User: What surface does this nanobody cover on its target, an ArsR/SmtB family metalloregulator transcription factor from an unclassified Spirosoma?

Target: MPNLSIDRAADVLKAVAHPSRIRIVLALTQQASINVSSLQQQLQLEQSLLSQHLTKLKDKKILISQRQGSEIYYSLADPTVVDVLQLMLILTESKRKHRV

Starting nanobody: QVQLQESGGGLVQAGGSLRLSCKASGIIISSAVMTWYRQAPGKERELVALIATHGLTYTVDSVKGRFTISRDNVQNTVYLEMNNLKPEDTAVYYCNAEDTLGLGGYWGQGTQVTVSS

Structure prediction before any mutation:
């Protein structure tokens, strides 16, 4: 009876429960890794705010970071969280966006 | 320019099978959520199945166990394998691609599936 997945699932859900953090995670579907300045440009977030969001996601092991030269790059530690967010977005959108 | 082309529909007897295809151009299907919808006459368009960018699949309860979504990234094509078809599956089936940055969804023209008893 594995219930340790429930605590981890709750941590992941809490960590991604913010529009900016969802956008960060989804941006990494388009690029396998991305540095902070490129992500800032894509999301139009102030750098200190973006850094706080990245730290929260990294602390919960949703992102990992790696230095490449003078830049720090972020990537998904496990891409399955993307699929969950995509499912949630599609299921909520299907009732409204595609009624024709 | 993104284009989605459905094919594989037709007339089939109840209990039969069909495989729908959705060939994409102008978009890489592994970078989008690919979805099959259907619309029966007089009804709202409804979700049938989806495959997310990293391979998670979801199928609605009414077709679970009978329909399977899959994709071939080399051919840039999404499939809906439809088994044990029932008359209530009769509808126009549409392929949809939604990119993850919210740039909008793309729709195919639809393919008719008709299941006779």
């Amino acid at each position: 009876m594995p219930n340790l997945s429930i605590d981890r699932a709750a941590d992941v859900l809490k960590a991604v429960a913010h529009p900016s953090r969802i956008r960060i995670v989804l941006a990494l579907t388009q690029q396998a890794s991305i540095n902070v300045s490129s992500l800032q440009q894509q999301l139009q977030l102030e750098q200190s705010l973006l850094s706080q969001h990245l730290t929260k996601l990294k602390d919960k092991k949703i992102l990992i970071s790696q230095r490449q030269g003078s830049e720090i790059y972020y990537s998904l530690a496990d891409p399955t969280v993307v699929d969950v967010l995509q499912l949630m977005l599609i299921l909520t959108e299907s009732k409204r966006k595609h009624r024709v | 320019q993104v284009q989605l082309q459905e094919s594989g529909g037709g007339l089939v007897q109840a209990g039969g099978s069909l495989r729908l295809s959705c060939k994409a151009s102008g978009i890489i299907i592994s970078s989008a959520v690919m979805t099959w919808y259907r619309q029966a006459p007089g009804k709202e368009r409804e979700l049938v199945a989806l495959i997310a960018t990293h391979g998670l699949t979801y199928t609605v309860d009414s077709v679970k166990g009978r329909f399977t979504i899959s994709r071939d990234n080399v051919q840039n094509t999404v499939y809906l394998e439809m088994n044990n078809l029932k008359p209530e599956d009769t509808a126009v089936y549409y392929c949809n691609a939604e990119d993850t940055l919210g740039l909008g969804g793309y729709w195919g023209q639809g393919t008719q599936v008709t299941v006779s008893s």

Expert: It covers a mostly helical surface: target L26, T29 and Q30, the stretch from P79 to L91, and the C-terminal end. All structures and binding effects here are computed, and none is measured. Numbering is sequential along each chain, not an antibody scheme. Substitutions are always in the binder, and the residues they touch are the target's.

User: The first round is S31Y/T35V/T53Y. In CDR1, S31 grazes Q30 and T35 grazes I90, while T53 in CDR2 hydrogen-bonds to Q86. Does this compromise recognition?

Expert: Yes, predicted recognition is compromised, and no reliable pose emerges. Tyrosine may be too large to replace threonine against Q86, though the substitutions are not tested separately.

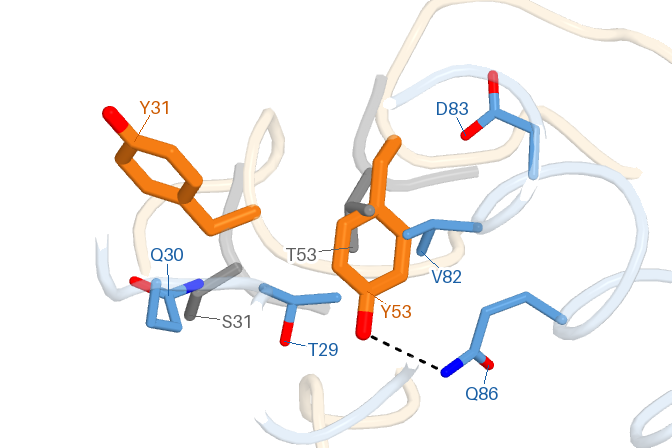
T53Y and S31Y near target Q30 and Q86, with old side chains gray, new ones orange and target residues blue. Dashes in these pictures mark polar contacts in a single prediction; the discussion ignores those that don't recur across predictions.

User: What happens to affinity with S31D/G55L/L56F? S31 skims Q30, G55 and L56 in CDR2 make backbone hydrogen bonds to D83, and L56 also rests against it.

Expert: Predicted affinity falls, with no dependable pose. Larger side chains could distort the turn that holds D83.

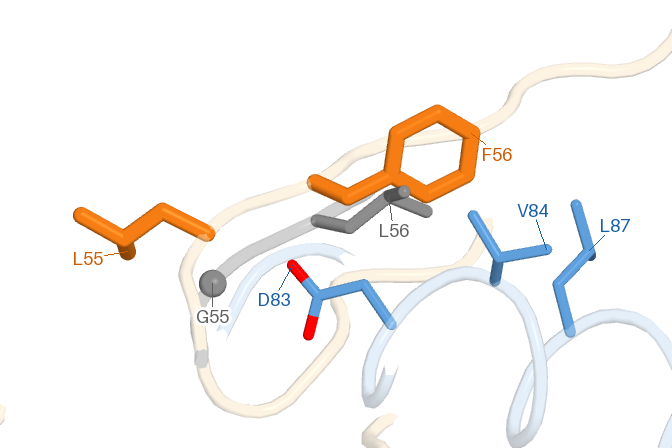
L56F and G55L beside target D83, V84 and L87.

User: G55V/L56I/Y58R changes the same D83-binding pair, plus Y58, which lies on L87 and L91. Is binding preserved, improved or reduced?

Expert: Reduced, in the prediction, and the binder's placement is uncertain. Beta-branched residues may strain the turn, and charged arginine seems a poor partner for leucines.

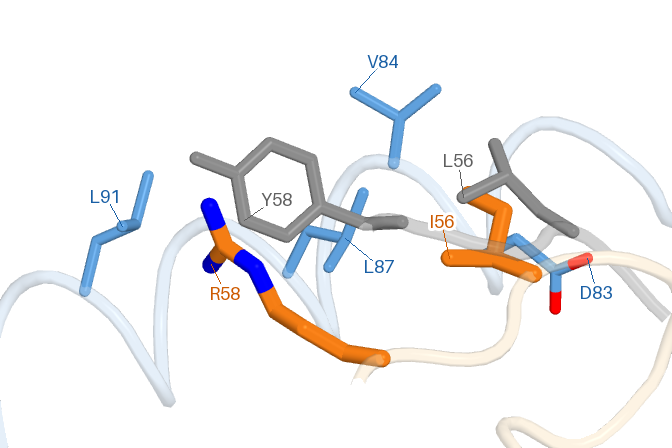
L56I and Y58R with target D83, L87 and L91.

User: How would you categorise H54G/L101Y/G102Y/G105D? H54 touches P79 and V82 and hydrogen-bonds to D83. In CDR3, L101 touches Q30, and the glycines have no steady partner.

Expert: Strongly affinity-enhancing, as modelled, so this becomes the best design so far. Y101 spreads over L26, A27 and Q30 and hydrogen-bonds to Q42. Y102 leans on Q30, D105 forms a salt bridge with K97, and G54 keeps the backbone bond to D83. Framework R45 also reaches target K97 and H98. The broader CDR3 footprint plausibly helps, but no single substitution can take the credit.

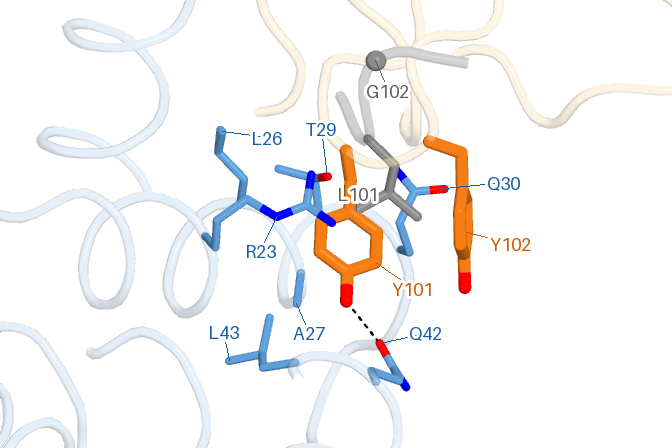
L101Y and G102Y near target L26, A27, Q30 and Q42.

User: Building on that, does L50V/T53D/G54S/N96F compromise recognition? L50 sits on L87 and I90, T53 meets T29 and Q86, G54 bonds to D83, and N96 brushes K97.

Expert: Yes, severely, according to the prediction, which finds no convincing pose. Valine may fall short of the hydrophobic patch, and aspartate brings a negative charge near target D83.

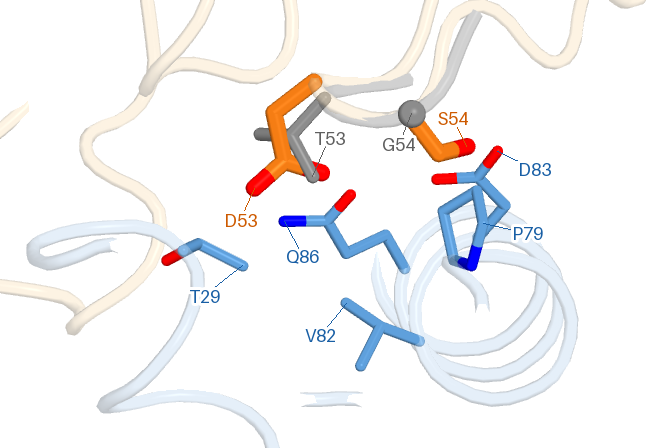
T53D and G54S near target D83 and Q86, with the variant overlaid on the earlier design's pose.

User: A52 rests on D83, G55 bonds to it, and binder D99 hydrogen-bonds to Q30. What does A52Q/G55H/D99S do to affinity?

Expert: Computed affinity drops sharply, and the pose is unresolved. Glutamine and histidine may crowd a loop lying close against the target helix.

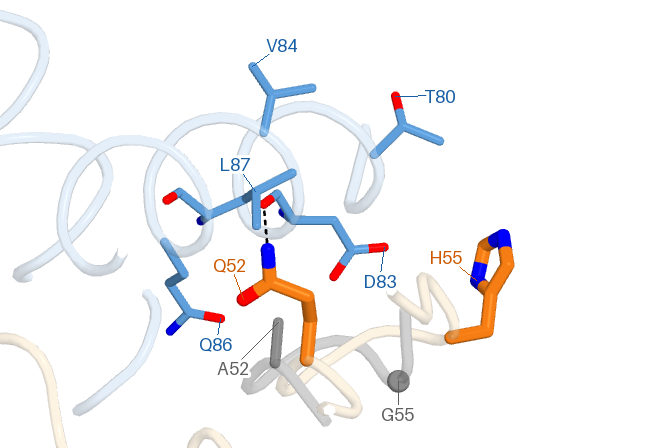
A52Q and G55H around target D83, Q86 and L87.

User: Is binding preserved, improved or reduced after S31I/E98L/D99N? S31, through a backbone bond, and D99 both engage Q30. E98 touches I90 and pairs with K97, but lies near the similarly charged E93.

Expert: Predicted binding improves, making this the best design so far. I31 keeps the backbone bond and adds side-chain contact with Q30, while N99 retains its hydrogen bond. L98 stays on I90, giving up both the salt bridge and the repulsion. An uncharged, hydrophobic partner probably suits I90, though the gain belongs to the whole set.

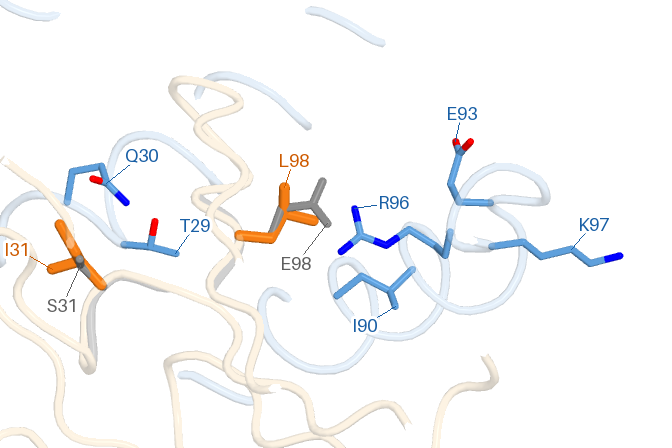
E98L and S31I with target Q30, I90, E93 and K97.

User: From that design, how does L50I/G54N/G55K/N99Q rate? L50 covers L87 and I90, the glycines bond to D83, and N99 bonds to Q30.

Expert: It is predicted to be strongly affinity-reducing, without a trustworthy pose. Lysine might seem a match for D83, but the existing bonds use the backbone, whose shape may depend on glycine's flexibility.

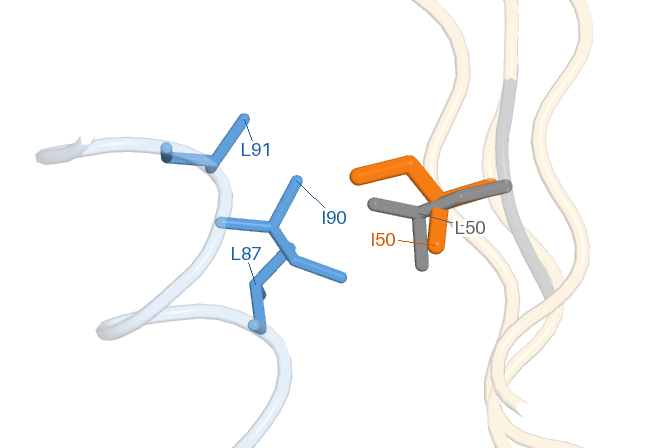
L50I by target L87, I90 and L91, with the variant superimposed on the earlier design's pose.

User: Does V33I/G55Q/Y58S/Y102F compromise recognition? V33 contacts Q86 and I90, G55 bonds to D83, Y58 covers L87 and L91, and Y102 touches Q30.

Expert: Yes, modelled recognition suffers greatly, and no clear pose forms. V33I and Y102F are conservative, so altering the turn and removing the ring at 58 are likelier causes.

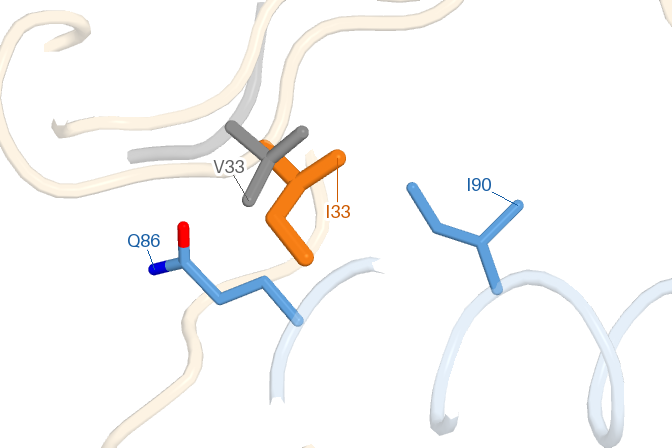
V33I next to target Q86 and I90.

User: What happens to affinity with I31S/Y58W/L98S/Y101K? I31 holds Q30, Y58 lies on L87 and L91, and L98 on I90. Y101 spans L26, A27, Q30 and L43 and bonds to Q42.

Expert: Predicted affinity falls steeply, and the pose shifts. W58 still covers its leucines, but S31 and S98 hardly reach their partners, and K101 retains only Q30. Binder T53, N96 and Y102 also lose contacts. Reduced hydrophobic coverage is a likely explanation.

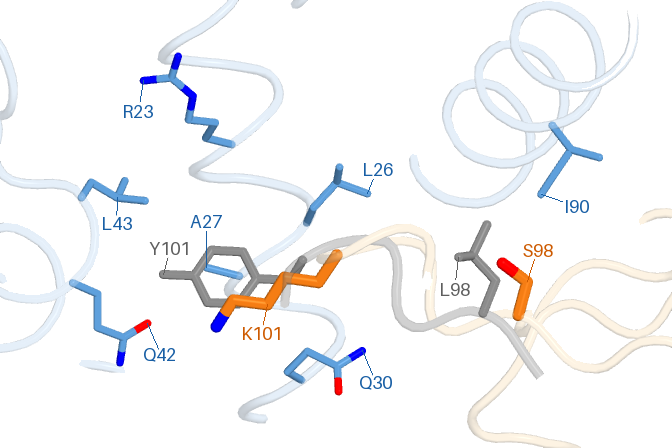
Y101K and L98S with target L26, A27, Q30, Q42, L43 and I90.

User: I31L/A52P/G55N/Y58G changes I31 on Q30, A52 and G55 on D83, and Y58 on L87 and L91. Is binding preserved, improved or reduced?

Expert: Greatly reduced, by prediction. L31 keeps isoleucine's contacts, P52 touches D83 and Q86, and T100 gains L26 and L89. However, N55 loses the backbone bond to D83 and G58 leaves the leucines, losses that probably outweigh the additions.

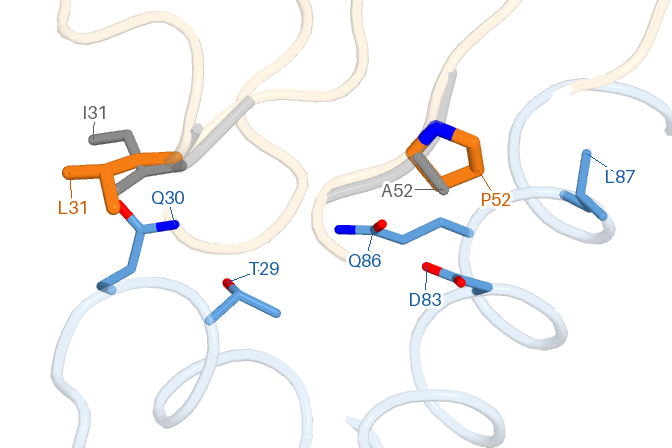
I31L and A52P near target Q30, D83 and Q86.

User: Which category fits I31G/A52K/G54K/N96R? I31 engages Q30, A52 and G54 meet D83, and binder N96 hydrogen-bonds to target R96.

Expert: Strongly affinity-reducing, as computed, with no settled pose. The lysines may not fit beside D83, and the new arginine could repel target R96.

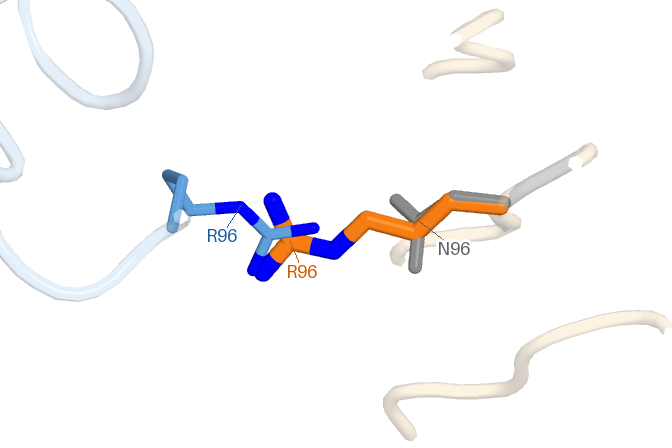
N96R facing target R96, with the variant placed on the earlier design's pose.

User: Does I31N/L98D/T100S/Y101M compromise recognition? I31 lies against Q30, L98 against I90, T100 bonds to Q86, and Y101 stretches from L26 to L43.

Expert: Yes, predicted recognition is much weaker. N31 keeps only the backbone bond, S100 has no steady contact, and M101 just brushes L26. D98 leaves I90 for salt bridges with K95 and K97, and neighbouring contacts rearrange. Exposed charge pairs apparently cannot replace the lost packing.

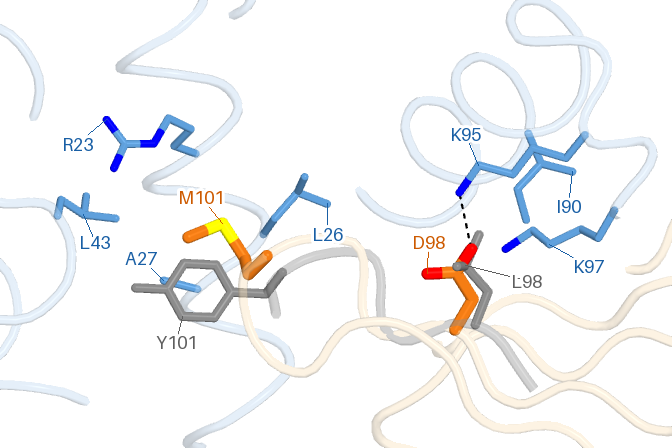
Y101M and L98D with target L26, I90, K95 and K97.

User: I31 and Y102 both touch Q30, and G54 bonds to D83. How does affinity respond to I31D/G54L/Y102R?

Expert: Expected affinity falls a long way, and the model cannot place the binder reliably. Leucine may disturb the D83 turn, though the starting histidine shows that a side chain can fit there. The new charges near Q30 could also contribute.

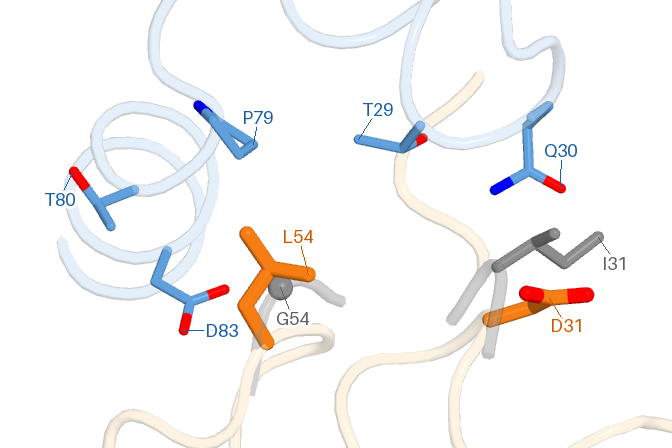
G54L and I31D near target Q30, P79 and D83.

User: Is binding preserved, improved or reduced with T53V/N99D/Y102R/D105E? T53 touches T29 and bonds to Q86, N99 and Y102 meet Q30, and D105 now pairs with target R96.

Expert: Much reduced, in the model. V53 keeps the packing and backbone bond but lacks the hydroxyl for the side-chain bond to Q86. D99 and R102 hydrogen-bond to Q30, E105 loses the salt bridge, and binder N96 and T100 lose contacts too. A looser grip on Q86 and target R96 may explain the decline.

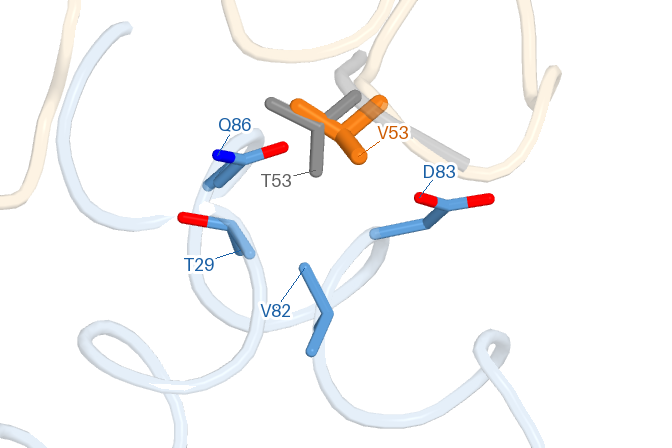
T53V beside target T29 and Q86.

User: How would you class I31T/G54L/N99M/T100L? I31 and N99 bond to Q30, G54 to D83, and T100 to Q86.

Expert: As strongly affinity-reducing in the prediction, with no credible pose. Methionine and leucine cannot reproduce the side-chain hydrogen bonds to those glutamines, and G54L may again upset the turn.

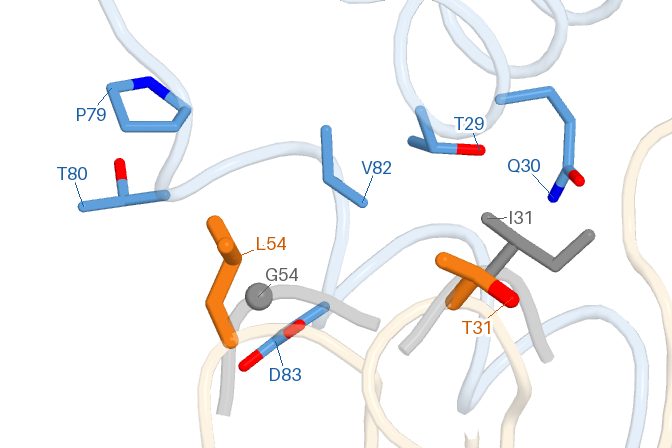
G54L and I31T near target Q30, P79 and D83.

User: I28 and S30 in CDR1 and L103 and G104 in CDR3 have no steady target contact. Does I28D/S30R/L103Q/G104T compromise recognition?

Expert: No, predicted recognition improves, and this becomes the best design so far. R30 only grazes T29, the other new residues make no lasting contact, and Y102 comes off Q30. These contacts do not explain the gain.

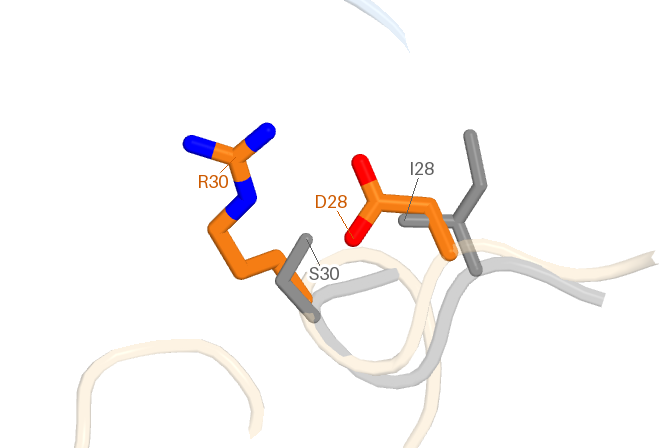
S30R and I28D, with no target residue close enough to draw.

User: Which design is best overall?

Expert: That one, which carries H54G/L101Y/G102Y/G105D, S31I/E98L/D99N and I28D/S30R/L103Q/G104T. It is predicted to bind far better than the start, with a confidently modelled interface.

Its sequence: QVQLQESGGGLVQAGGSLRLSCKASGIDIRIAVMTWYRQAPGKERELVALIATGGLTYTVDSVKGRFTISRDNVQNTVYLEMNNLKPEDTAVYYCNALNTYYQTDYWGQGTQVTVSS

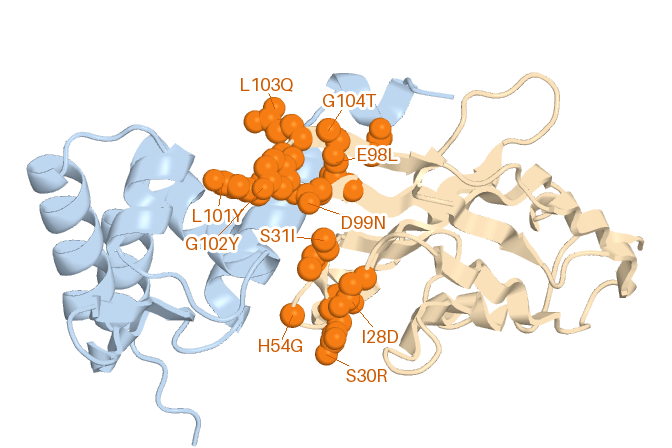
The whole final complex, target pale blue and binder pale orange, with side chains that differ from the start as orange spheres.

User: What does this target want from a binder?

Expert: The predictions favor a compact CDR2 turn, with A52, G54, G55 and L56 holding target D83, largely through backbone bonds. Binder T53 and T100 supply small hydroxyl side chains for Q86. Target L87, I90 and L91 suit hydrophobic cover from V33, L50, Y58 and L98. Around target Q30, the favored arrangement is hydrophobic I31, hydrogen-bonding N99 and aromatic Y101, which also covers L26, A27 and L43 and bonds to Q42.

The predictions argue against replacing G55, enlarging A52 or G54, removing the threonine hydroxyls, stripping the rings at 58 and 101, or trading hydrophobic contact for salt bridges. Because substitutions always come in groups, each of these preferences remains an inference.